# Reading a minibinder's interface with a TlpA family reductase

The binder covers a surface built from exposed loops, parts of helices and a short stretch of strand. This surface belongs to a TlpA family protein disulfide reductase from Sphingobacteriaceae.

Target sequence: MPNITFQNTNGQILNLSDQKGKVIFINFWATWCPPCIAEMPSVNELYEKLQHNKNIVFIMVDADHDFNKSVPFMNKHQFTLPLYEANSEIPENLLSGSIPITVIFDKKGQLVFHHEGAGDYSSAKFADYLLKLSR

Starting minibinder, 94 residues: QERRYILRAPNGLFLDERTEAEAEWEADDTTVPVRLVRDDEARTLWVYNGDPDAPPNSSAGFRLTLSPDGDPYRLSIFHPDTGETTYYPPELID

The predicted pose of the binder on its target:
């Protein structure tokens, strides 16, 4: 598990290494980014299915560090996704400078999913994949 | 169902041999300003935040690649449940 910290809209710090034992879903995005915008409803659907599972953590990382834009974006679309920005450097193997990027760490902290580009994460099969990882 | 997007460049899309252009990304009911950078060696079109008020070090762009068949630059949507990819075909408008 890489040693990365994130900060939410309330200033609370999340240390990724403290989330061992949980499945971690991270999405790097920006409000200007059209493919990020295109995939966001599917990510929100996935989150709504899984948000009550205490063993799965969602981290939506605003790559532009601009909560003045990203918070209103979430409110306008009625997305309840957990919004963060990076509080430390992000390793290049996770964020190569092309967004959107989605990564998943399993309960042991192993990187088990890494996709650069837009995805559709709304299927029941993909939600079941995360549920199986979380058991 | 195939999704579409339009890159609209009122100041000319890659006029002459320029590799940079200002454009608008139009898809569904969304329009955003973008800055395009063409990389002919990599057969890639980089798309960056075009908002003049954006931080100069915006973290990332996204890329469109030209397919081996010479199709226009495309945005793809990955479906992790099937392993399939669907595509947005572009319309490029000067």
């Amino acid at each position: 598990m890489p040693n990365i910290t994130f900060q939410n809209t309330n200033g609370q710090i999340l240390n990724l290494s403290d989330q061992k034992g949980k499945v971690i879903f991270i999405n790097f995005w920006a409000t200007w980014c059209p493919p990020c915008i295109a995939e966001m409803p599917s990510v929100n659907e996935l989150y709504e299915k899984l948000q009550h599972n205490k063993n799965i953590v969602f981290i939506m990382v605003d790559a532009d560090h601009d909560f003045n834009k990203s918070v209103p974006f979430m409110n306008k679309h009625q997305f309840t996704l957990p919004l963060y920005e990076a509080n430390s450097e992000i390793p290049e193997n996770l964020l190569s400078g092309s967004i959107p990027i989605t990564v998943i760490f399993d309960k042991k902290g192993q990187l088990v999913f890494h996709h650069e580009g837009a995805g559709d994460y709304s299927s029941a099969k993909f939600a079941d994949y995360l549920l199986k990882l979380s058991r | 169902q195939e999704r579409r997007y339009i890159l609209r460049a009122p100041n000319g899309l890659f006029l002459d041999e320029r590799t940079e252009a200002e454009a608008e990304w139009e898809a569904d009911d969304t329009t955003v300003p973008v800055r395009l950078v063409r990389d002919d060696e990599a057969r890639t079109l980089w798309v960056y935040n075009g908002d003049p008020d954006a931080p100069p070090n915006s973290s990332a762009g996204f890329r469109l690649t030209l397919s081996p068949d010479g199709d226009p630059y495309r945005l793809s949507i990955f479906h992790p449940d099937t392993g399939e990819t669907t595509y947005y075909p572009p319309e490029l408008i000067d």

All structures here, and all verdicts on binding, are computed rather than measured. Each design alters the best design so far, initially the starting one. Changed residues always belong to the binder, and the partners they touch belong to the target.

## The central strands and neighbouring loops

The first design changes Asn49 to Ile and Arg63 to Tyr. Asn49, on strand 4, rests against target Trp32, while Arg63, on strand 5, forms a salt bridge with Glu116. The predicted effect on binding is negative. No reliable bound arrangement emerges. Losing the charge pair may matter, but the two changes cannot be separated.

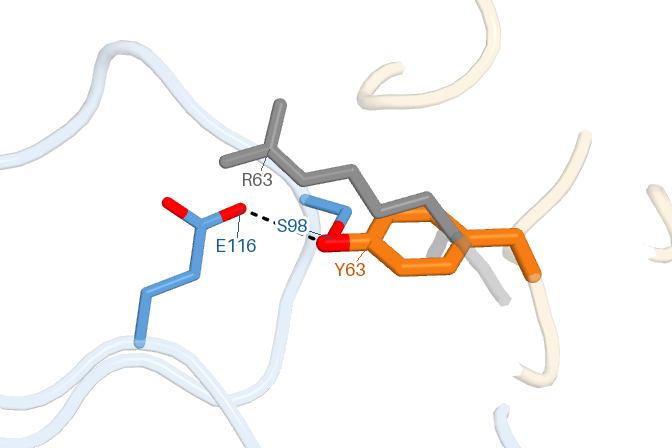
Arg63 to Tyr, with the old side chain gray, the new one orange, and target Ser98 and Glu116 blue. Dashes in these pictures mark polar contacts in a single prediction; only those that persist from model to model count as bonds in the text.

Ala60 to Pro alters a loop residue lying against target Gly97, Ser98 and Ile99. In the model, it seems to leave complex formation about the same. Proline keeps only the Ile99 contact, while binder Phe62 gains one with Cys33, perhaps in compensation.

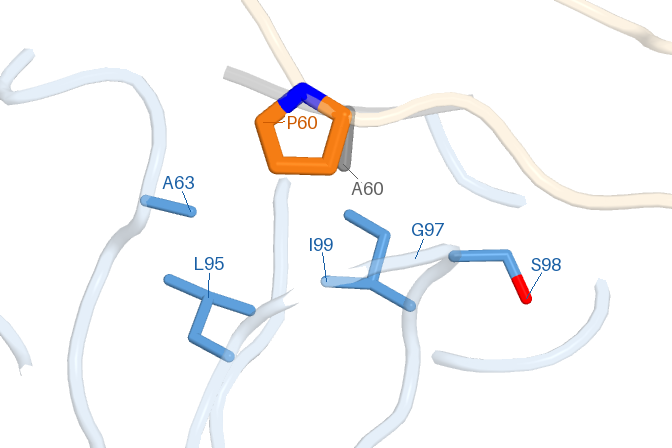
Ala60 to Pro, beside target Gly97, Ser98 and Ile99.

Tyr48 to Trp enlarges a strand 4 residue that only grazes target Trp32. Recognition is expected to continue essentially unaltered. Tryptophan is just as peripheral, which probably explains the tolerance. Neither this change nor Pro60 is kept.

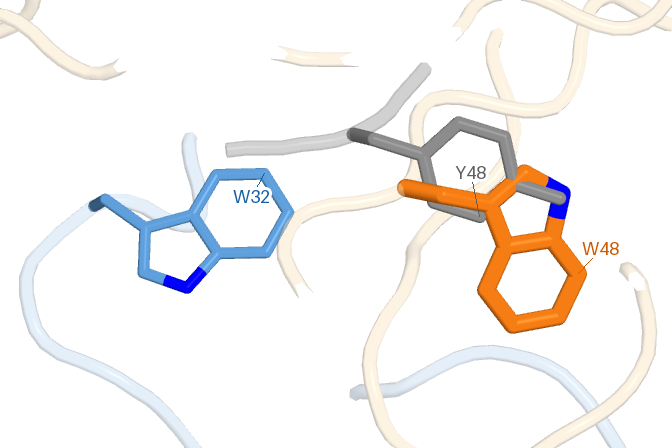
Tyr48 to Trp, near target Trp32.

Asn49 to Tyr puts a ring where a small amide meets target Trp32. This is predicted to be unfavorable for binding. Tyrosine still touches Trp32, but despite gains elsewhere, binder Asp51 loses its salt bridge to Lys69 and binder Gly61 its backbone hydrogen bond to Gly97. The extra bulk may shift the binder.

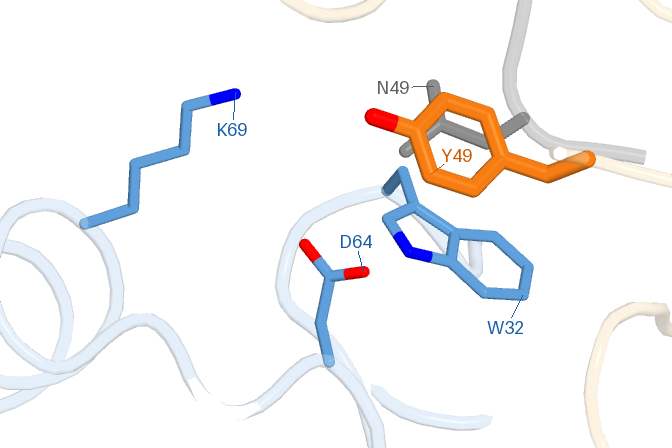
Asn49 to Tyr, with target Trp32, Asp64 and Lys69.

Phe78 to Leu changes a strand 6 residue that leans on target His115 and makes backbone hydrogen bonds with Ala118 and Asp120. We'd expect binding on par with the best design so far. Leucine preserves all these interactions, suggesting that the ring is dispensable, but it is not adopted.

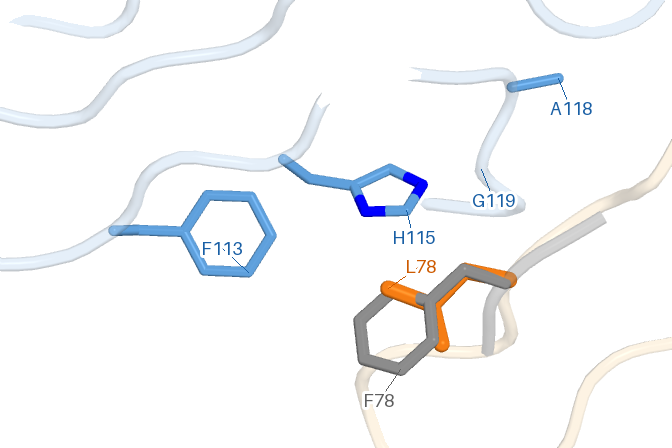
Phe78 to Leu, with target Phe113, His115 and Ala118.

Next, Asn49 to Leu, Ala60 to Pro and Gly61 to Leu come together. Asn49 touches target Trp32, Ala60 lies along Gly97 to Ile99, and Gly61 bonds to that loop's backbone. The computed effect on binding is negative, and the binder's placement becomes uncertain. Since Pro60 alone is tolerated, suspicion falls on the leucines or the combination.

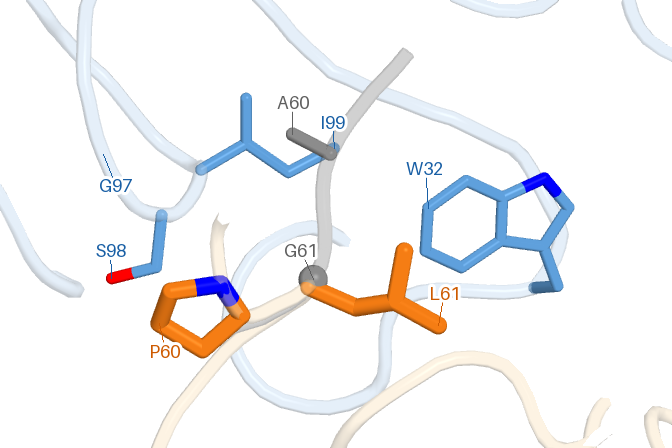
Gly61 to Leu and Ala60 to Pro, near target Trp32, Gly97 and Ile99.

Arg63 to Thr and Phe78 to Asn replace the partners of target Glu116 and His115. In the model, the pair seems to strongly disfavor complex formation. No dependable pose is found; removing a salt bridge and a hydrophobic contact together is a plausible cause.

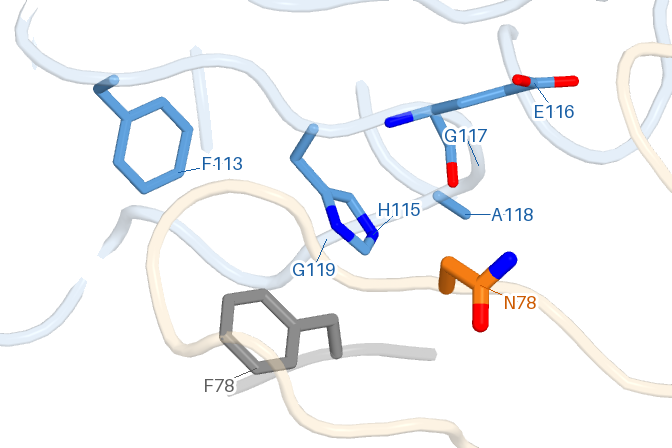
Phe78 to Asn, laid onto the earlier pose beside target Phe113 and His115.

Phe62 to Tyr adds a hydroxyl to a strand 5 ring set against target Trp32, Pro34 and Pro35, while His79 to Gln alters a contact with Asp120. Recognition is predicted to deteriorate sharply. The binder cannot be placed with confidence. The hydroxyl may be hard to bury, though Gln79 could also contribute.

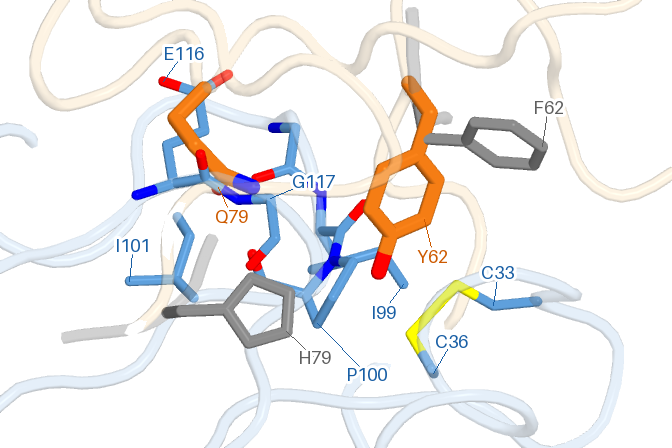
Phe62 to Tyr and His79 to Gln, laid onto the earlier pose with target Cys33, Cys36 and Ile99.

Ser59 to Ile and Gly61 to Leu enlarge two loop residues. Ser59 touches target Ala63 and hydrogen-bonds to Asp64; Gly61 bonds to Gly97 and Ile99. The pair is computed to be unfavorable for binding. Ile59 meets Leu95 instead, Leu61 keeps only the Ile99 hydrogen bond, and the salt bridge to target Lys69 disappears. Added packing apparently fails to repay the lost polar interactions.

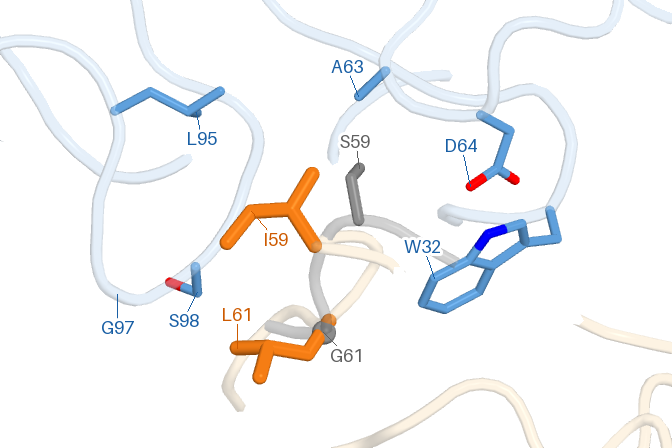
Gly61 to Leu and Ser59 to Ile, with target Asp64, Leu95 and Gly97.

Phe62 to Ser, Arg63 to Thr and Ser76 to Arg follow. The old residues respectively cover target Trp32 and the nearby prolines, pair with Glu116, and brush Ala118. We'd expect much weaker binding. No trustworthy complex results, plausibly because nonpolar packing and a charge pair vanish together.

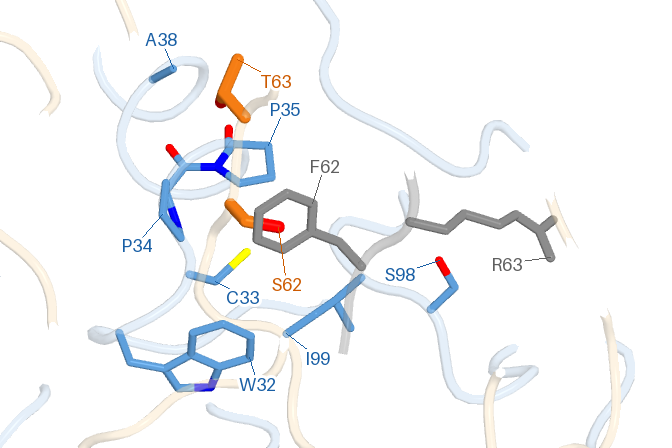
Phe62 to Ser and Arg63 to Thr, laid onto the earlier pose near target Trp32, Pro35 and Ser98.

Phe62 to Val, alone, shrinks the side chain facing target Trp32, Pro34 and Pro35. The predicted effect on binding is positive, making this the best design so far. Valine touches Trp32, Cys33 and Pro35, and binder Trp25, Ala27 and Leu75 gain contacts with Pro35, Pro34 and Ala38 respectively. A compact hydrophobic residue may let its neighbours settle closer.

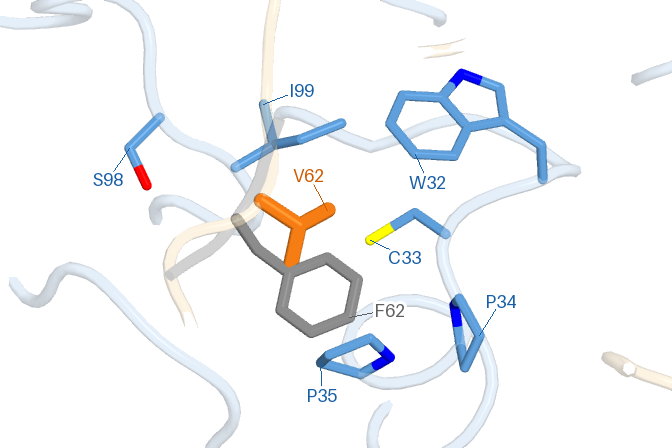
Phe62 to Val, against target Trp32, Cys33, Pro34 and Pro35.

## Strand 6 and the loop beyond it

With Val62 in place, Phe78 to Tyr accompanies Asp81 to Ala. The Phe78 ring now touches target Phe113 and His115, and Asp81 lies against Ser123 and Lys125. The modelled pair seems to disfavor complex formation. Tyrosine preserves its predecessor's contacts, whereas alanine loses Ser123 and binder Leu75 leaves Ala38. These losses may explain the result, though neither change is tested alone.

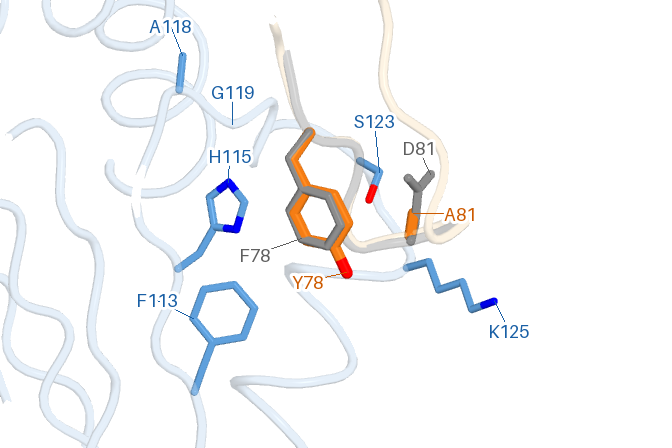
Phe78 to Tyr and Asp81 to Ala, with target His115, Ser123 and Lys125.

Ile77 to Val trims a contact with target Gly119 and Asp120, while Pro80 to Arg replaces a ring nestled among Phe113, Tyr121 and Phe126. Recognition is expected to deteriorate greatly. Valine merely skims Ala118, arginine finds no lasting partner, and binder Phe78 loses its backbone bond to Ala118. A long, charged side chain probably suits this aromatic patch poorly.

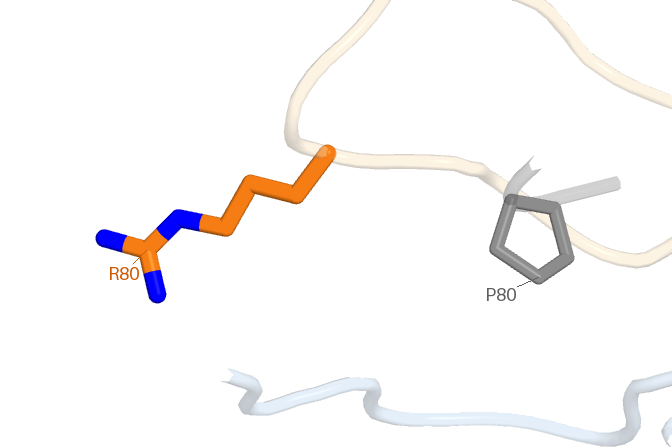
Pro80 to Arg, with the old binder laid onto the new pose and no target residue close enough to draw.

## Around target Pro34 and the adjoining helices

Tyr5 to Phe, Val62 to Phe and Leu75 to Gln come next. Tyr5 touches target Pro34 and Ala38; Val62 touches Trp32, Cys33 and Pro35; Leu75 touches Pro35 and Ala38. The combination is predicted to be unfavorable for binding. Phe5 loses Ala38, Gln75 hardly reaches the helix, and binder Trp25 and Ala27 surrender their recent gains. Restoring Phe62 probably accounts for part of this.

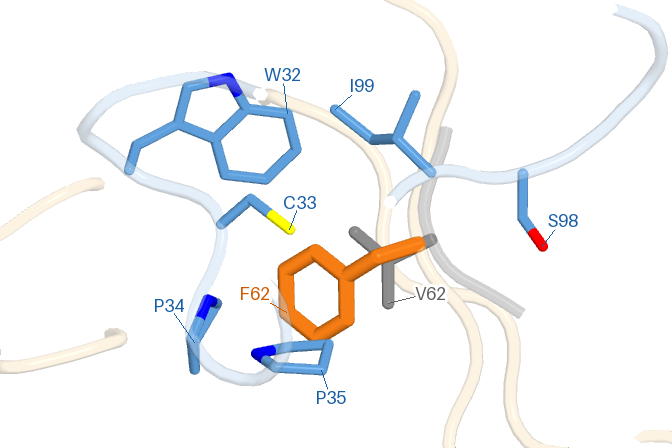
Val62 to Phe, against target Trp32, Cys33, Pro34 and Pro35.

Another design combines Trp25 to Tyr, Val47 to Ile and Pro90 to Leu. Trp25, on strand 2, covers target Trp32, Pro34 and Pro35; Val47, on strand 4, just brushes Trp32; Pro90 has no steady partner. We'd expect stronger binding, and all three carry forward. Tyr25 meets Pro34 and Ile37, Ile47 presses against Trp32 and Pro34, and Leu90 remains unengaged. Isoleucine's extra carbon may fill a gap, although no change earns the credit alone.

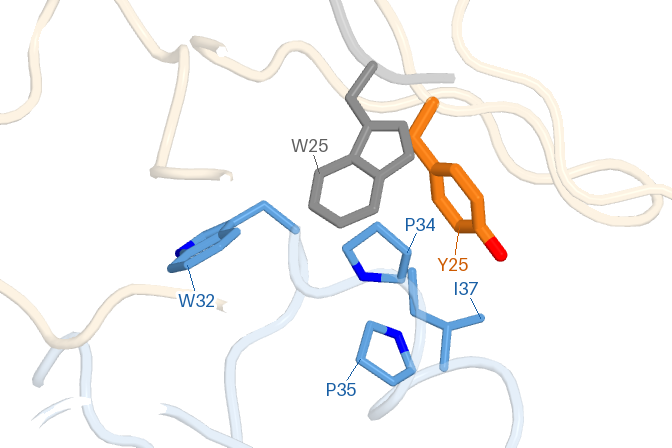
Trp25 to Tyr, with target Trp32, Pro34 and Ile37.

Tyr5 to His changes a strand 1 residue now touching only target Ala38, and Ala27 to Phe enlarges a strand 2 residue that no longer holds a contact. The computed effect on binding is positive, and both are kept. His5 touches Ile37 and Ala38, Phe27 spans Ile37 and His77, and binder Asp28 and Leu64 gain His77 and Pro35 respectively. The benefit likely comes from this broader footprint.

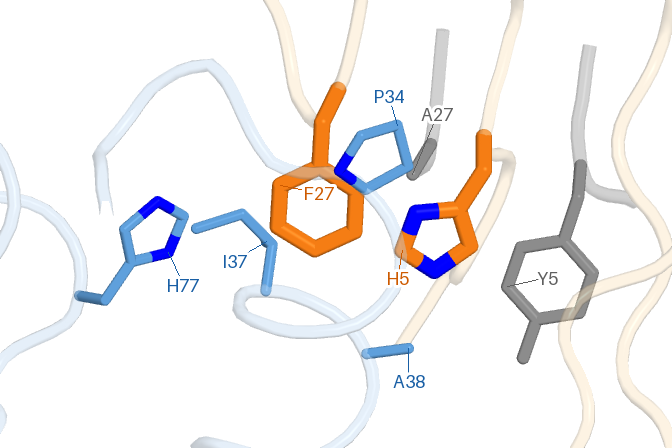
Tyr5 to His and Ala27 to Phe, with target Ile37, Ala38 and His77.

Leu75 to His alters a strand 6 residue now resting on target Pro34 and Pro35. In the model, it seems to disfavor complex formation. Histidine touches both prolines, but binder Leu64 loses Pro35. A polar ring is probably a poorer match for this nonpolar surface.

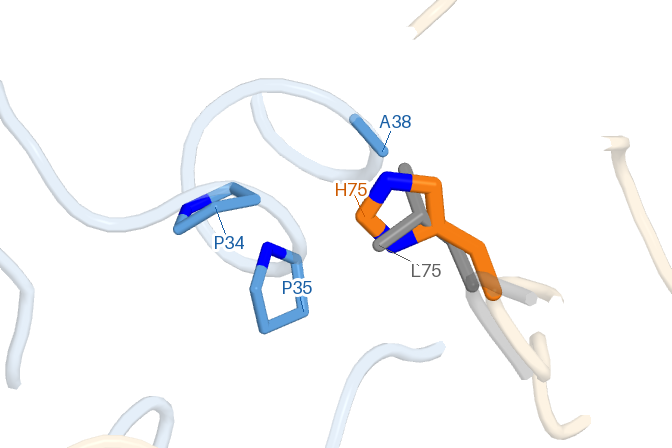
Leu75 to His, beside target Pro34, Pro35 and Ala38.

Leu75 to His, at the same prolines, is then paired with His79 to Arg, beside target Asp120. Recognition is predicted to deteriorate. Arg79 gains a salt bridge to Asp120, but His75 scarcely touches the prolines, and binder Phe27 and Asp28 lose His77. The new charge pair apparently cannot make up for the lost packing.

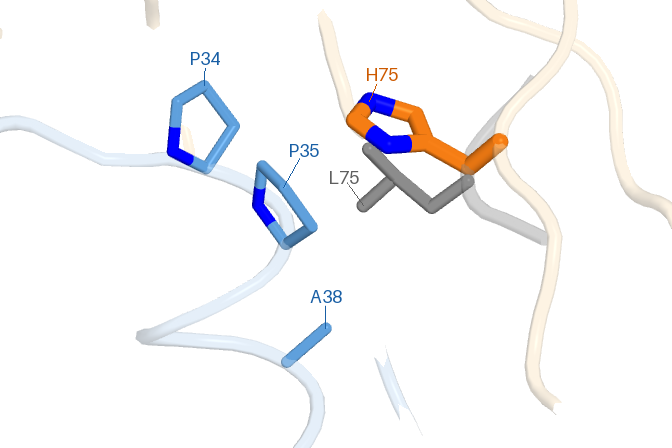
Leu75 to His in the paired design, with target Pro34, Pro35 and Ala38.

Thr30 to Glu, Ile47 to Arg and Asp51 to Glu alter, respectively, a hydrogen bond to target Lys76, packing against Trp32 and Pro34, and the salt bridge to Lys69. The set is computed to be highly unfavorable for binding. Glu30 gains a salt bridge to Lys76 and a hydrogen bond to His77, but Arg47, Glu51 and binder His5 lose their contacts. Gains at the rim seem unable to offset these losses.

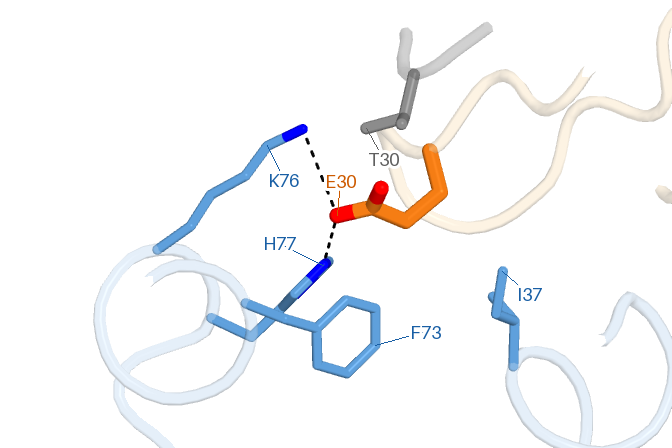
Thr30 to Glu, with the old binder laid onto the new pose near target Lys76 and His77.

## The whole interface

The best design overall carries Tyr5 to His, Trp25 to Tyr, Ala27 to Phe, Val47 to Ile, Phe62 to Val and Pro90 to Leu. It is predicted to bind far better than the start, with a confidently modelled interface.

Final sequence: QERRHILRAPNGLFLDERTEAEAEYEFDDTTVPVRLVRDDEARTLWIYNGDPDAPPNSSAGVRLTLSPDGDPYRLSIFHPDTGETTYYPLELID

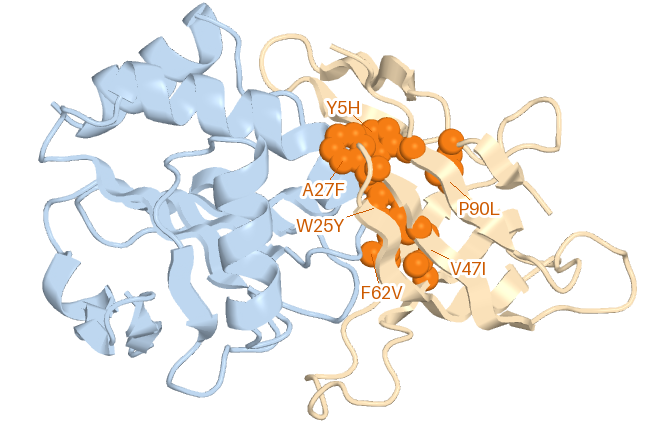
The final complex, with the target pale blue, the binder pale orange and the changed side chains as orange spheres.

The predictions favor well-fitted hydrophobic side chains around target Trp32 to Pro35: compact valine at binder position 62, isoleucine at 47 and leucine at 75. Binder His5, Tyr25 and Phe27 extend this cover toward target Ile37 and His77, though only Val62's benefit is shown in isolation.

Elsewhere, they favor keeping binder Ile77 and Pro80, the latter in its aromatic patch, with phenylalanine or leucine at 78. They also favor retaining the binder's polar anchors: Asn49, Asp81, the backbone bonds of Gly61 and Phe78, and the salt bridges from Asp51 and Arg63 to target Lys69 and Glu116. They argue against bulk at binder positions 49, 59 and 61, and against polar or charged replacements at 47, 62, 75, 78 and 80, although much of that evidence comes from combined changes.